# Mutating a minibinder against a MarR family regulator

The target, a MarR family transcriptional regulator from Pseudonocardiaceae: MPAHRESLDQQWREHVDRILLNPARLFVMALLVSPDHYRFGYLCECSGVTKPVMARHVRRLRDAGYVETRRGAYQESWVRITALGHQRFDGHMKAINETVTRAREHGRSVRS

The starting binder, 83 residues long: MSSDEETREILREIMKDFEEGFEEFAKDVEEEYEKRMKEAEESGDPEAKAKILVWVLEKIAEYLAFQAKFARKIIRVLMASEE

The predicted pose of the binder on its target:
Amino acid sequence: MPAHRESLDQQWREHVDRILLNPARLFVMALLVSPDHYRFGYLCECSGVTKPVMARHVRRLRDAGYVETRRGAYQESWVRITALGHQRFDGHMKAINETVTRAREHGRSVRS
Amino acid sequence: MSSDEETREILREIMKDFEEGFEEFAKDVEEEYEKRMKEAEESGDPEAKAKILVWVLEKIAEYLAFQAKFARKIIRVLMASEE
């Protein structure tokens, strides 16, 4: 089954994203895909993550080009997903969902 | 509790559960990895480290499955709140 192994290996290399393996960073990206931007404070409120910790995660996403940040009126901070971030999140989600499908098929095969 | 407050509460619970599960998983994998690497170095078996790599790949697959469940929970909550 070399073709199946090569396909999965290619998906992991091309789609599984090490930056999105972190829970907080995946959470932020999941929020940002619809509507595509949120205030920084709202990200903290929804996650329960403190501002210093969230700032570190947002910086990591910004440095990778997945989000951009803007200072609005009255020092308000906004975080917006980029086209690259959208593309990487979608690819990551596709890859991890395929992993779940494979795990379910393996478990049923072992038990039956 | 308002609809928005309920949504934020649910999201915080999902995030807390995922973070705690990640930390426990990472600790367990790190401890077992160190144990297996020590045993491999002491064994002299030239294939021992390759077997550890296979085990690591299995652990990564387990984590990805867990992460997929987490991501689907977040998405379902967001879709329900937006109509």

The site was largely helical and hydrophobic. The binder's first helix lay against target Pro23, Phe27 and the stretch from Tyr42 to Gly48, while its second ran past target Trp12, Leu21, Met93 and Ile96. All structures and binding outcomes here were computed, not measured.

Mutations are always in the binder. Each design was built on, and compared with, the best so far: the working design.

## Tyr63 to Leu, Leu64 to Ile

This pair gave a far weaker predicted binder, with no reliable pose. Tyr63 had hydrogen-bonded to the backbone of target Leu21, which a leucine side chain cannot do. Leu64 had nestled against target Trp12, Val16, Ile96 and Thr99. Either change could have been responsible.

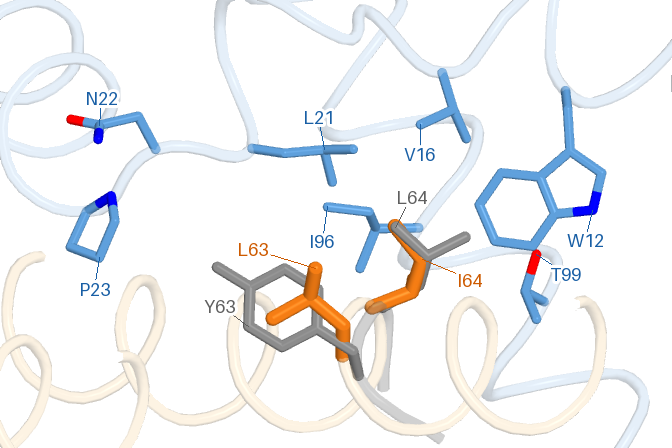
Leu64 to Ile and Tyr63 to Leu near target Trp12, Leu21 and Ile96, with old side chains gray, new ones orange and target residues blue. These views use one predicted model apiece and draw its polar contacts as dashes; the text follows the consensus of the predictions, so the two can differ.

## Gln67 to Leu, Glu82 to Asn

Predicted binding fell sharply, and the binder could not be placed with confidence. Gln67 had hydrogen-bonded to target His92 and the backbone of Leu20 and Leu21, whereas Glu82 only grazed target Ser34. That made the lost glutamine the likelier cause.

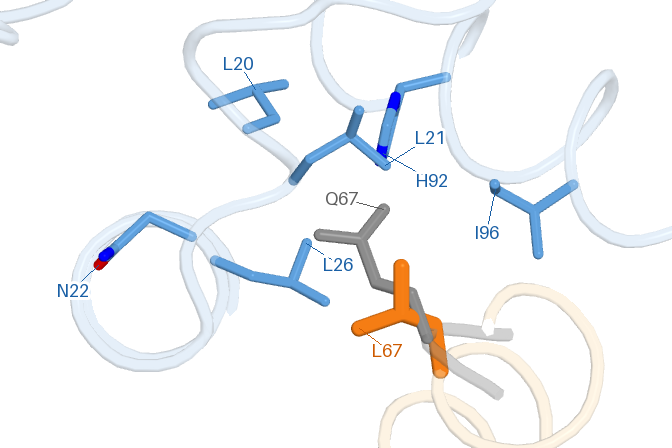
Gln67 to Leu beside target Leu20, Leu21 and His92.

## Arg8 to Ala, Ile74 to Tyr

This variant was expected to bind far less tightly, and again had no convincing pose. Alanine removed the long side chain that lay on target Tyr42 and Cys46, while tyrosine may have crowded target Phe27, Ile74's partner. The two effects could not be separated.

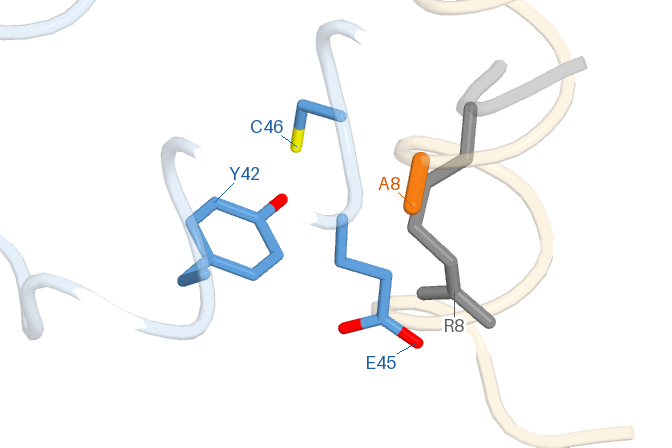
Arg8 to Ala near target Tyr42, Glu45 and Cys46.

## Arg8 to Lys

Lysine scored better in the prediction. It kept arginine's contacts with target Tyr42 and Cys46 and added a salt bridge to Glu45, while binder Asp4 gained a hydrogen bond to Tyr42. With the charge unchanged, the benefit probably came from better placement. This became the working design.

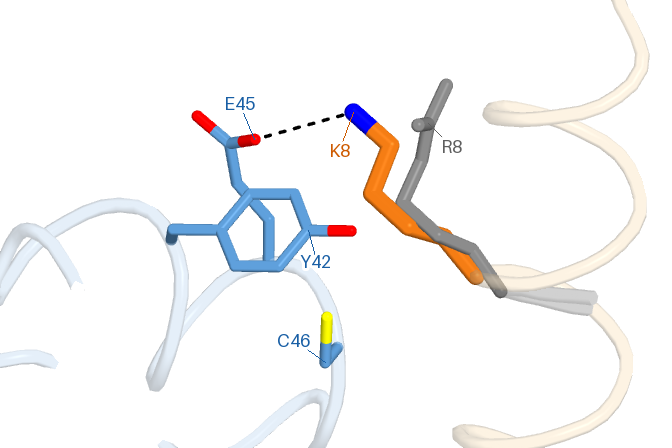
Arg8 to Lys beside target Tyr42, Glu45 and Cys46.

## Glu62 to Val, Tyr63 to Leu, Ile74 to Leu

The modelled complex was much looser, with no dependable pose. Glu62 had no steady partner, but Tyr63 had bonded to target Leu21 and Ile74 had touched Phe27. Tyr63 to Leu had now appeared twice in large setbacks, though never alone.

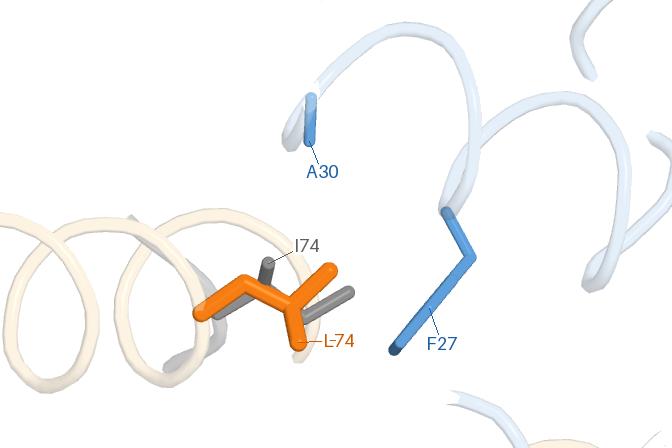
Ile74 to Leu near target Phe27 and Ala30.

## Phe18 to Met

With methionine, predicted binding improved. Phe18 had rested on target Pro23 and Leu26; Met18 kept both and reached Phe27 too. A flexible chain may fit this hydrophobic patch better than a rigid ring. Binder Ile74 also picked up target Leu31, and Met18 was carried forward.

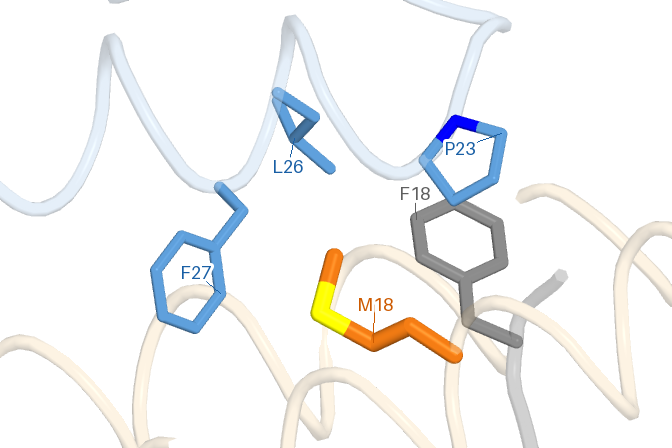
Phe18 to Met against target Pro23, Leu26 and Phe27.

## Ile74 to Ala

Alanine made a weaker predicted binder. Ile74 had covered target Phe27, Ala30 and Leu31, but a lone methyl group only brushed Phe27 and Leu31, probably leaving the patch underfilled. Binder Gln67 also lost its bonds to the target backbone.

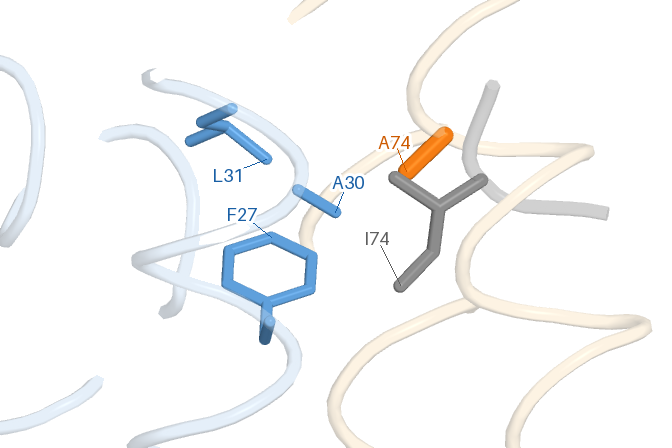
Ile74 to Ala facing target Phe27, Ala30 and Leu31.

## Gln67 to Leu

Computed binding dropped steeply. Leucine touched only target Leu26, giving up the hydrogen bonds to Leu20, Leu21 and His92. This mutation was therefore damaging by itself, plausibly because it left those polar groups without a partner.

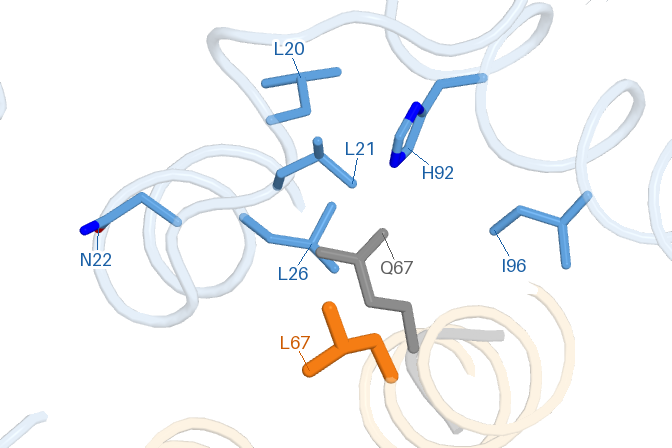
Gln67 to Leu among target Leu20, Leu21, Leu26 and His92.

## Glu19 to Leu, Leu64 to Val

This variant was predicted to bind about as tightly as the working design. Leu19 touched target Pro23, as glutamate had. The shorter Val64 kept target Ile96 and traded Val16 and Thr99 for His92. Neither mutation was kept.

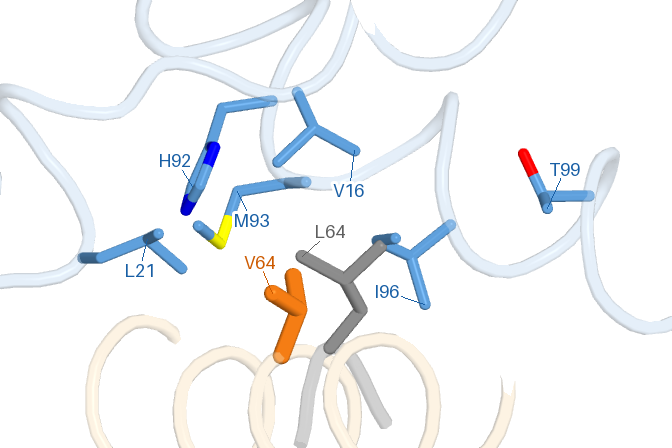
Leu64 to Val near target Val16, His92, Ile96 and Thr99.

## Leu64 to Phe

The prediction came out about even. The ring kept leucine's partners and added target Trp12 and Leu21, but binder Tyr63 stopped leaning on Leu21. Position 64 seemed to accept hydrophobic side chains of several sizes without rewarding bulk. Leucine stayed.

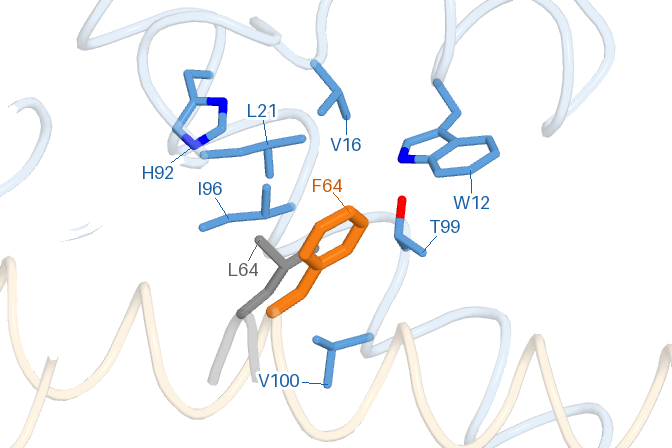
Leu64 to Phe among target Trp12, Val16, Leu21 and Ile96.

## Met15 to Leu, Phe22 to Gln, Gln67 to Leu

The complex was predicted to be far looser. Leu15 still met target Pro23, Ala24, Phe27 and Ser47, and Gln22 still met Pro23. Leu67 again lacked glutamine's hydrogen bonds, and its earlier solo result could account for the drop.

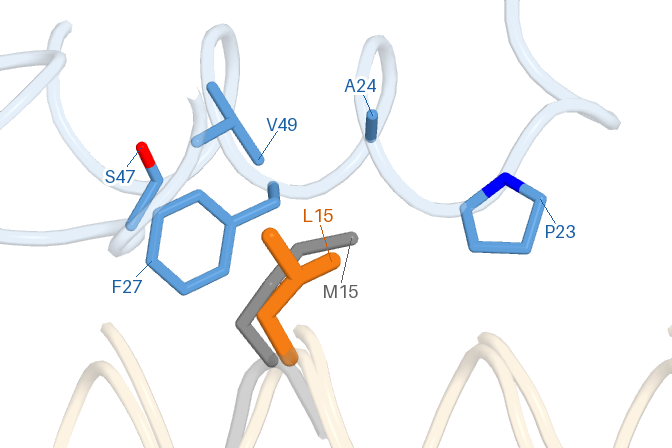
Met15 to Leu beside target Pro23, Ala24, Phe27 and Ser47.

## Leu11 to His, Leu53 to Glu, Ile75 to Val

Here, modelled binding got much worse. His11 kept leucine's partners, target Phe27, Leu31 and Cys46, but set a polar ring in a greasy spot. Val75 lost target Phe89, and Glu53 found no steady partner. Poorer hydrophobic packing was a plausible cause.

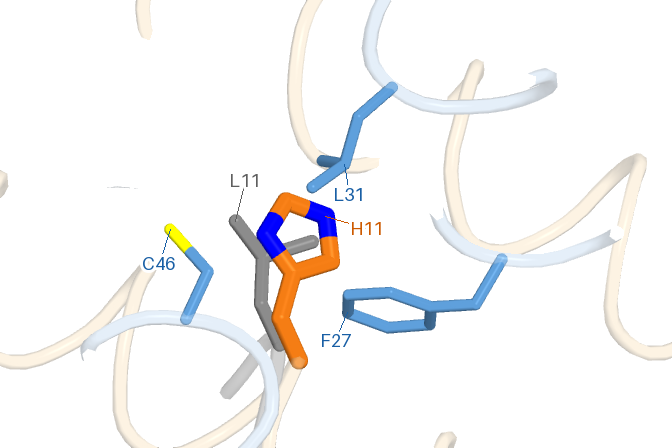
Leu11 to His against target Phe27, Leu31 and Cys46.

## Leu53 to Glu, Ala65 to Gln

These mutations gave a stronger predicted binder. Leu53 had only skimmed target Arg5 and Leu8; this time Glu53 formed a salt bridge with Arg5. Gln65 reached target Ile96, which alanine had hardly touched. Either could have helped, and both joined the working design.

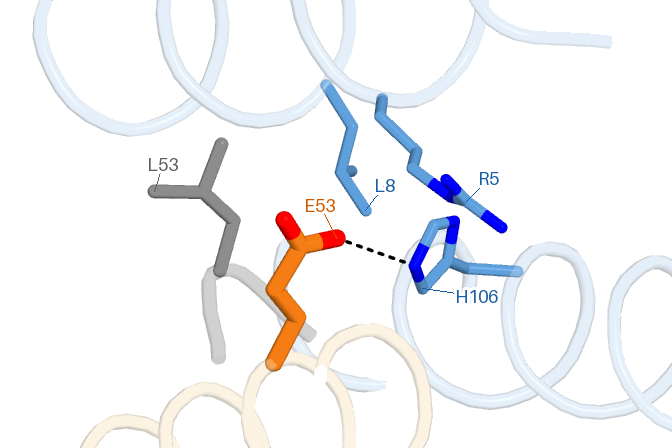
Leu53 to Glu near target Arg5 and Leu8.

## Val54 to Ala, Val56 to His, Leu78 to Gln

Predicted binding went up. Gln78 kept leucine's contact with target Leu31 and added a hydrogen bond to Tyr38. Position 54 shifted from target His106 to Val110, and His56 grazed Asp9. Elsewhere, binder Glu30 gained a salt bridge to target Arg13, while binder Tyr63 let go of Leu21. No single mutation could be credited, and all three were adopted.

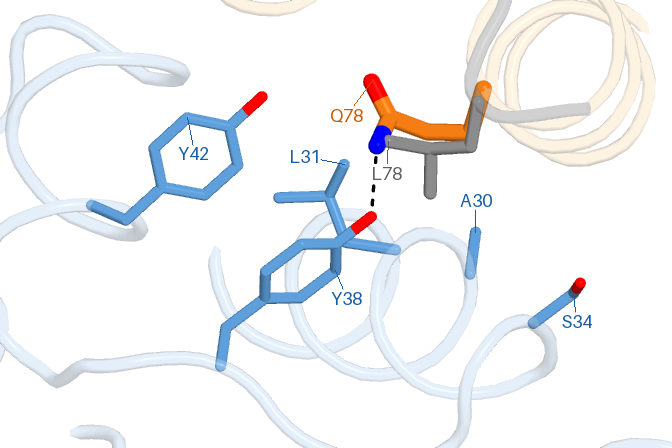
Leu78 to Gln beside target Leu31 and Tyr38.

## Arg12 to Gln, Gln67 to Tyr, Ala71 to Trp

This variant was expected to bind much more weakly. Gln12 preserved arginine's contacts along target Glu45 to Gly48. Gln67 had by now drifted to the edge of contact, and Tyr67 reached in to bond with target Leu20 and His92. Trp71 kept target Phe89 and Met93 but lost Leu26. The large rings may have wedged the helices apart, since binder Ala68 lost target Met93 and Ile96.

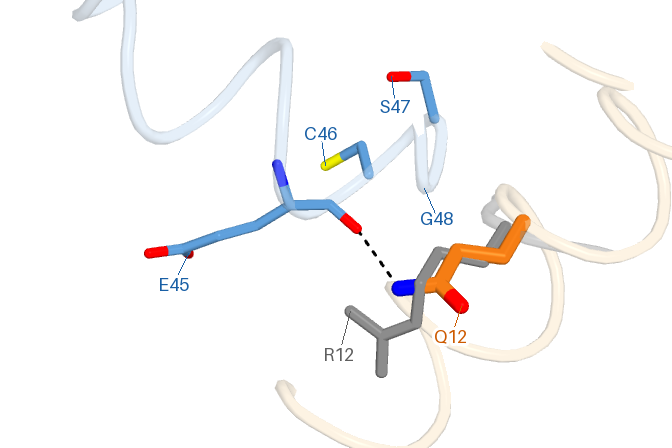
Arg12 to Gln along target Glu45, Cys46, Ser47 and Gly48.

## Leu11 to Trp, Met15 to Tyr, Ile60 to Val

The computed result was roughly a tie. Both aromatics kept their predecessors' partners around target Phe27, with Tyr15 adding Val49, and Val60 still touched target Trp12. There seemed to be room for rings here, but the set brought no gain and was dropped.

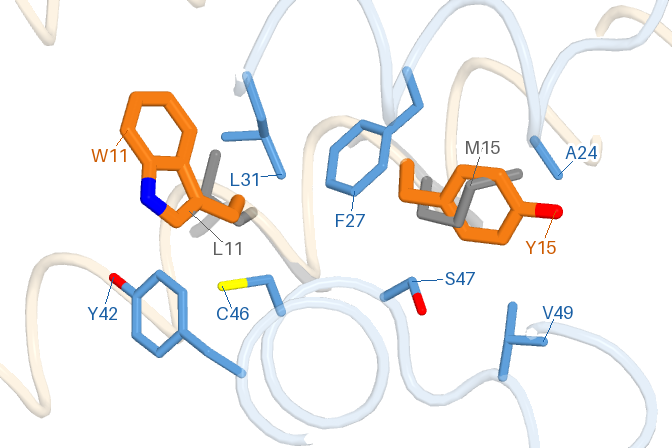
Met15 to Tyr and Leu11 to Trp around target Phe27, Cys46 and Val49.

## Met18 to Arg, Ile75 to Val

The predicted complex was looser. Arg18 held on to target Pro23 but lost Leu26 and Phe27, while Val75 retained isoleucine's partners, target Ala30 and Phe89. A charge in the hydrophobic patch looked the likelier problem, though valine had now featured in two setbacks.

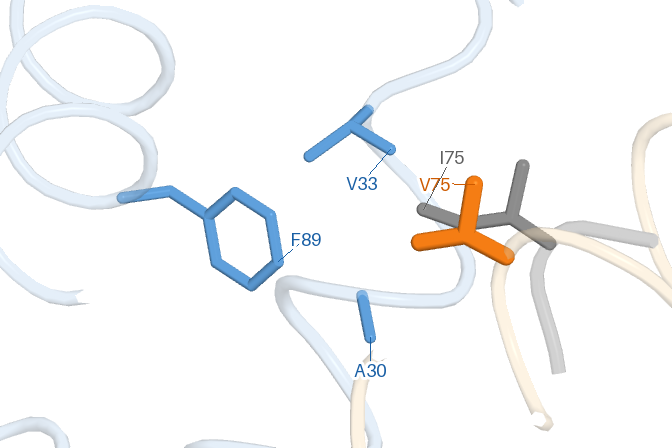
Ile75 to Val near target Ala30 and Phe89.

## Ile60 to Thr, Ile75 to Ala

With this pair, predicted binding worsened. Thr60 still touched target Trp12, though with a more polar side chain, and Ala75 no longer reached Ala30 or Phe89. Both changes removed hydrophobic surface, which may explain the decline.

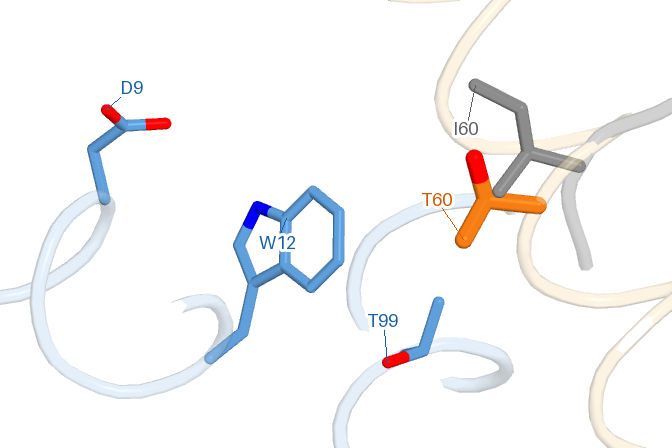
Ile60 to Thr beside target Asp9, Trp12 and Thr99.

## Lys51 to Leu

Leucine gave a comparable predicted binder. It settled on target Val110, which lysine had only brushed, while binder Glu30 lost its salt bridge to target Arg13. The extra contact brought no net benefit, so lysine stayed.

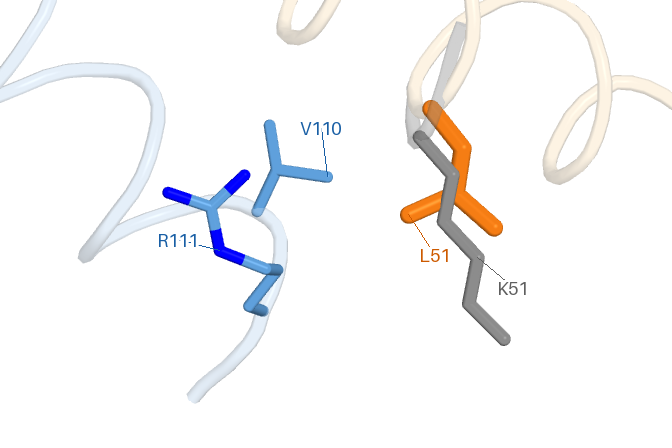
Lys51 to Leu near target Val110 and Arg111.

## The best design

The best design combined Arg8 to Lys, Phe18 to Met, Leu53 to Glu, Val54 to Ala, Val56 to His, Ala65 to Gln and Leu78 to Gln. It was predicted to bind far better than the start, with a confidently modelled interface.

Its sequence: MSSDEETKEILREIMKDMEEGFEEFAKDVEEEYEKRMKEAEESGDPEAKAKIEAWHLEKIAEYLQFQAKFARKIIRVQMASEE

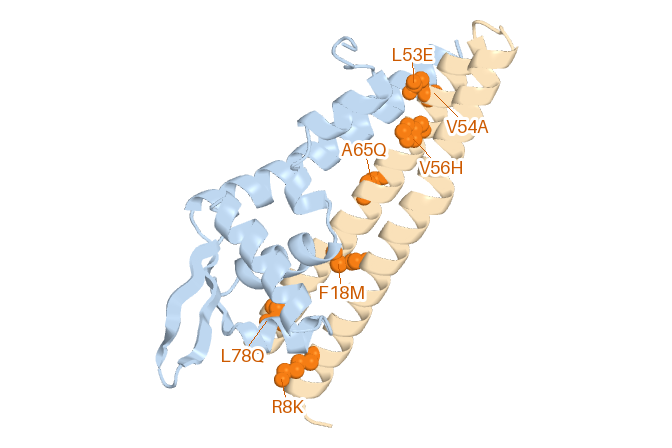
The final complex, with the target pale blue, the binder pale orange and side chains that differ from the start as orange spheres.

## What this target wants

Above all, the predictions favor hydrophobic cover around target Pro23, Leu26, Phe27 and Leu31, supplied by binder Leu11, Met15, Met18 and Ile74. Position 18 did best with flexible methionine, and position 74 needed more than alanine. Along the second helix, they favor keeping Ile60 on target Trp12, a hydrophobic residue at 64, small Ala71 against Phe89 and Met93, and Ile75 on Ala30 and Phe89.

At the edges, they favor polar side chains with a partner in reach. Lys8 with target Glu45 was the clearest case. Gln78 with target Tyr38 and Glu53 with target Arg5 arrived alongside other mutations, and the latter bridge did not persist in the final model.

The clearest thing to avoid is leucine in place of Gln67, even though that glutamine's hydrogen bonds had faded by the end. Evidence from combined mutations also argues against leucine at 63, polar or charged residues at 11 and 18, shrinking 75, and large rings at 67 and 71 together. Extra contacts alone, as with Phe64 and Leu51, did not improve predicted binding.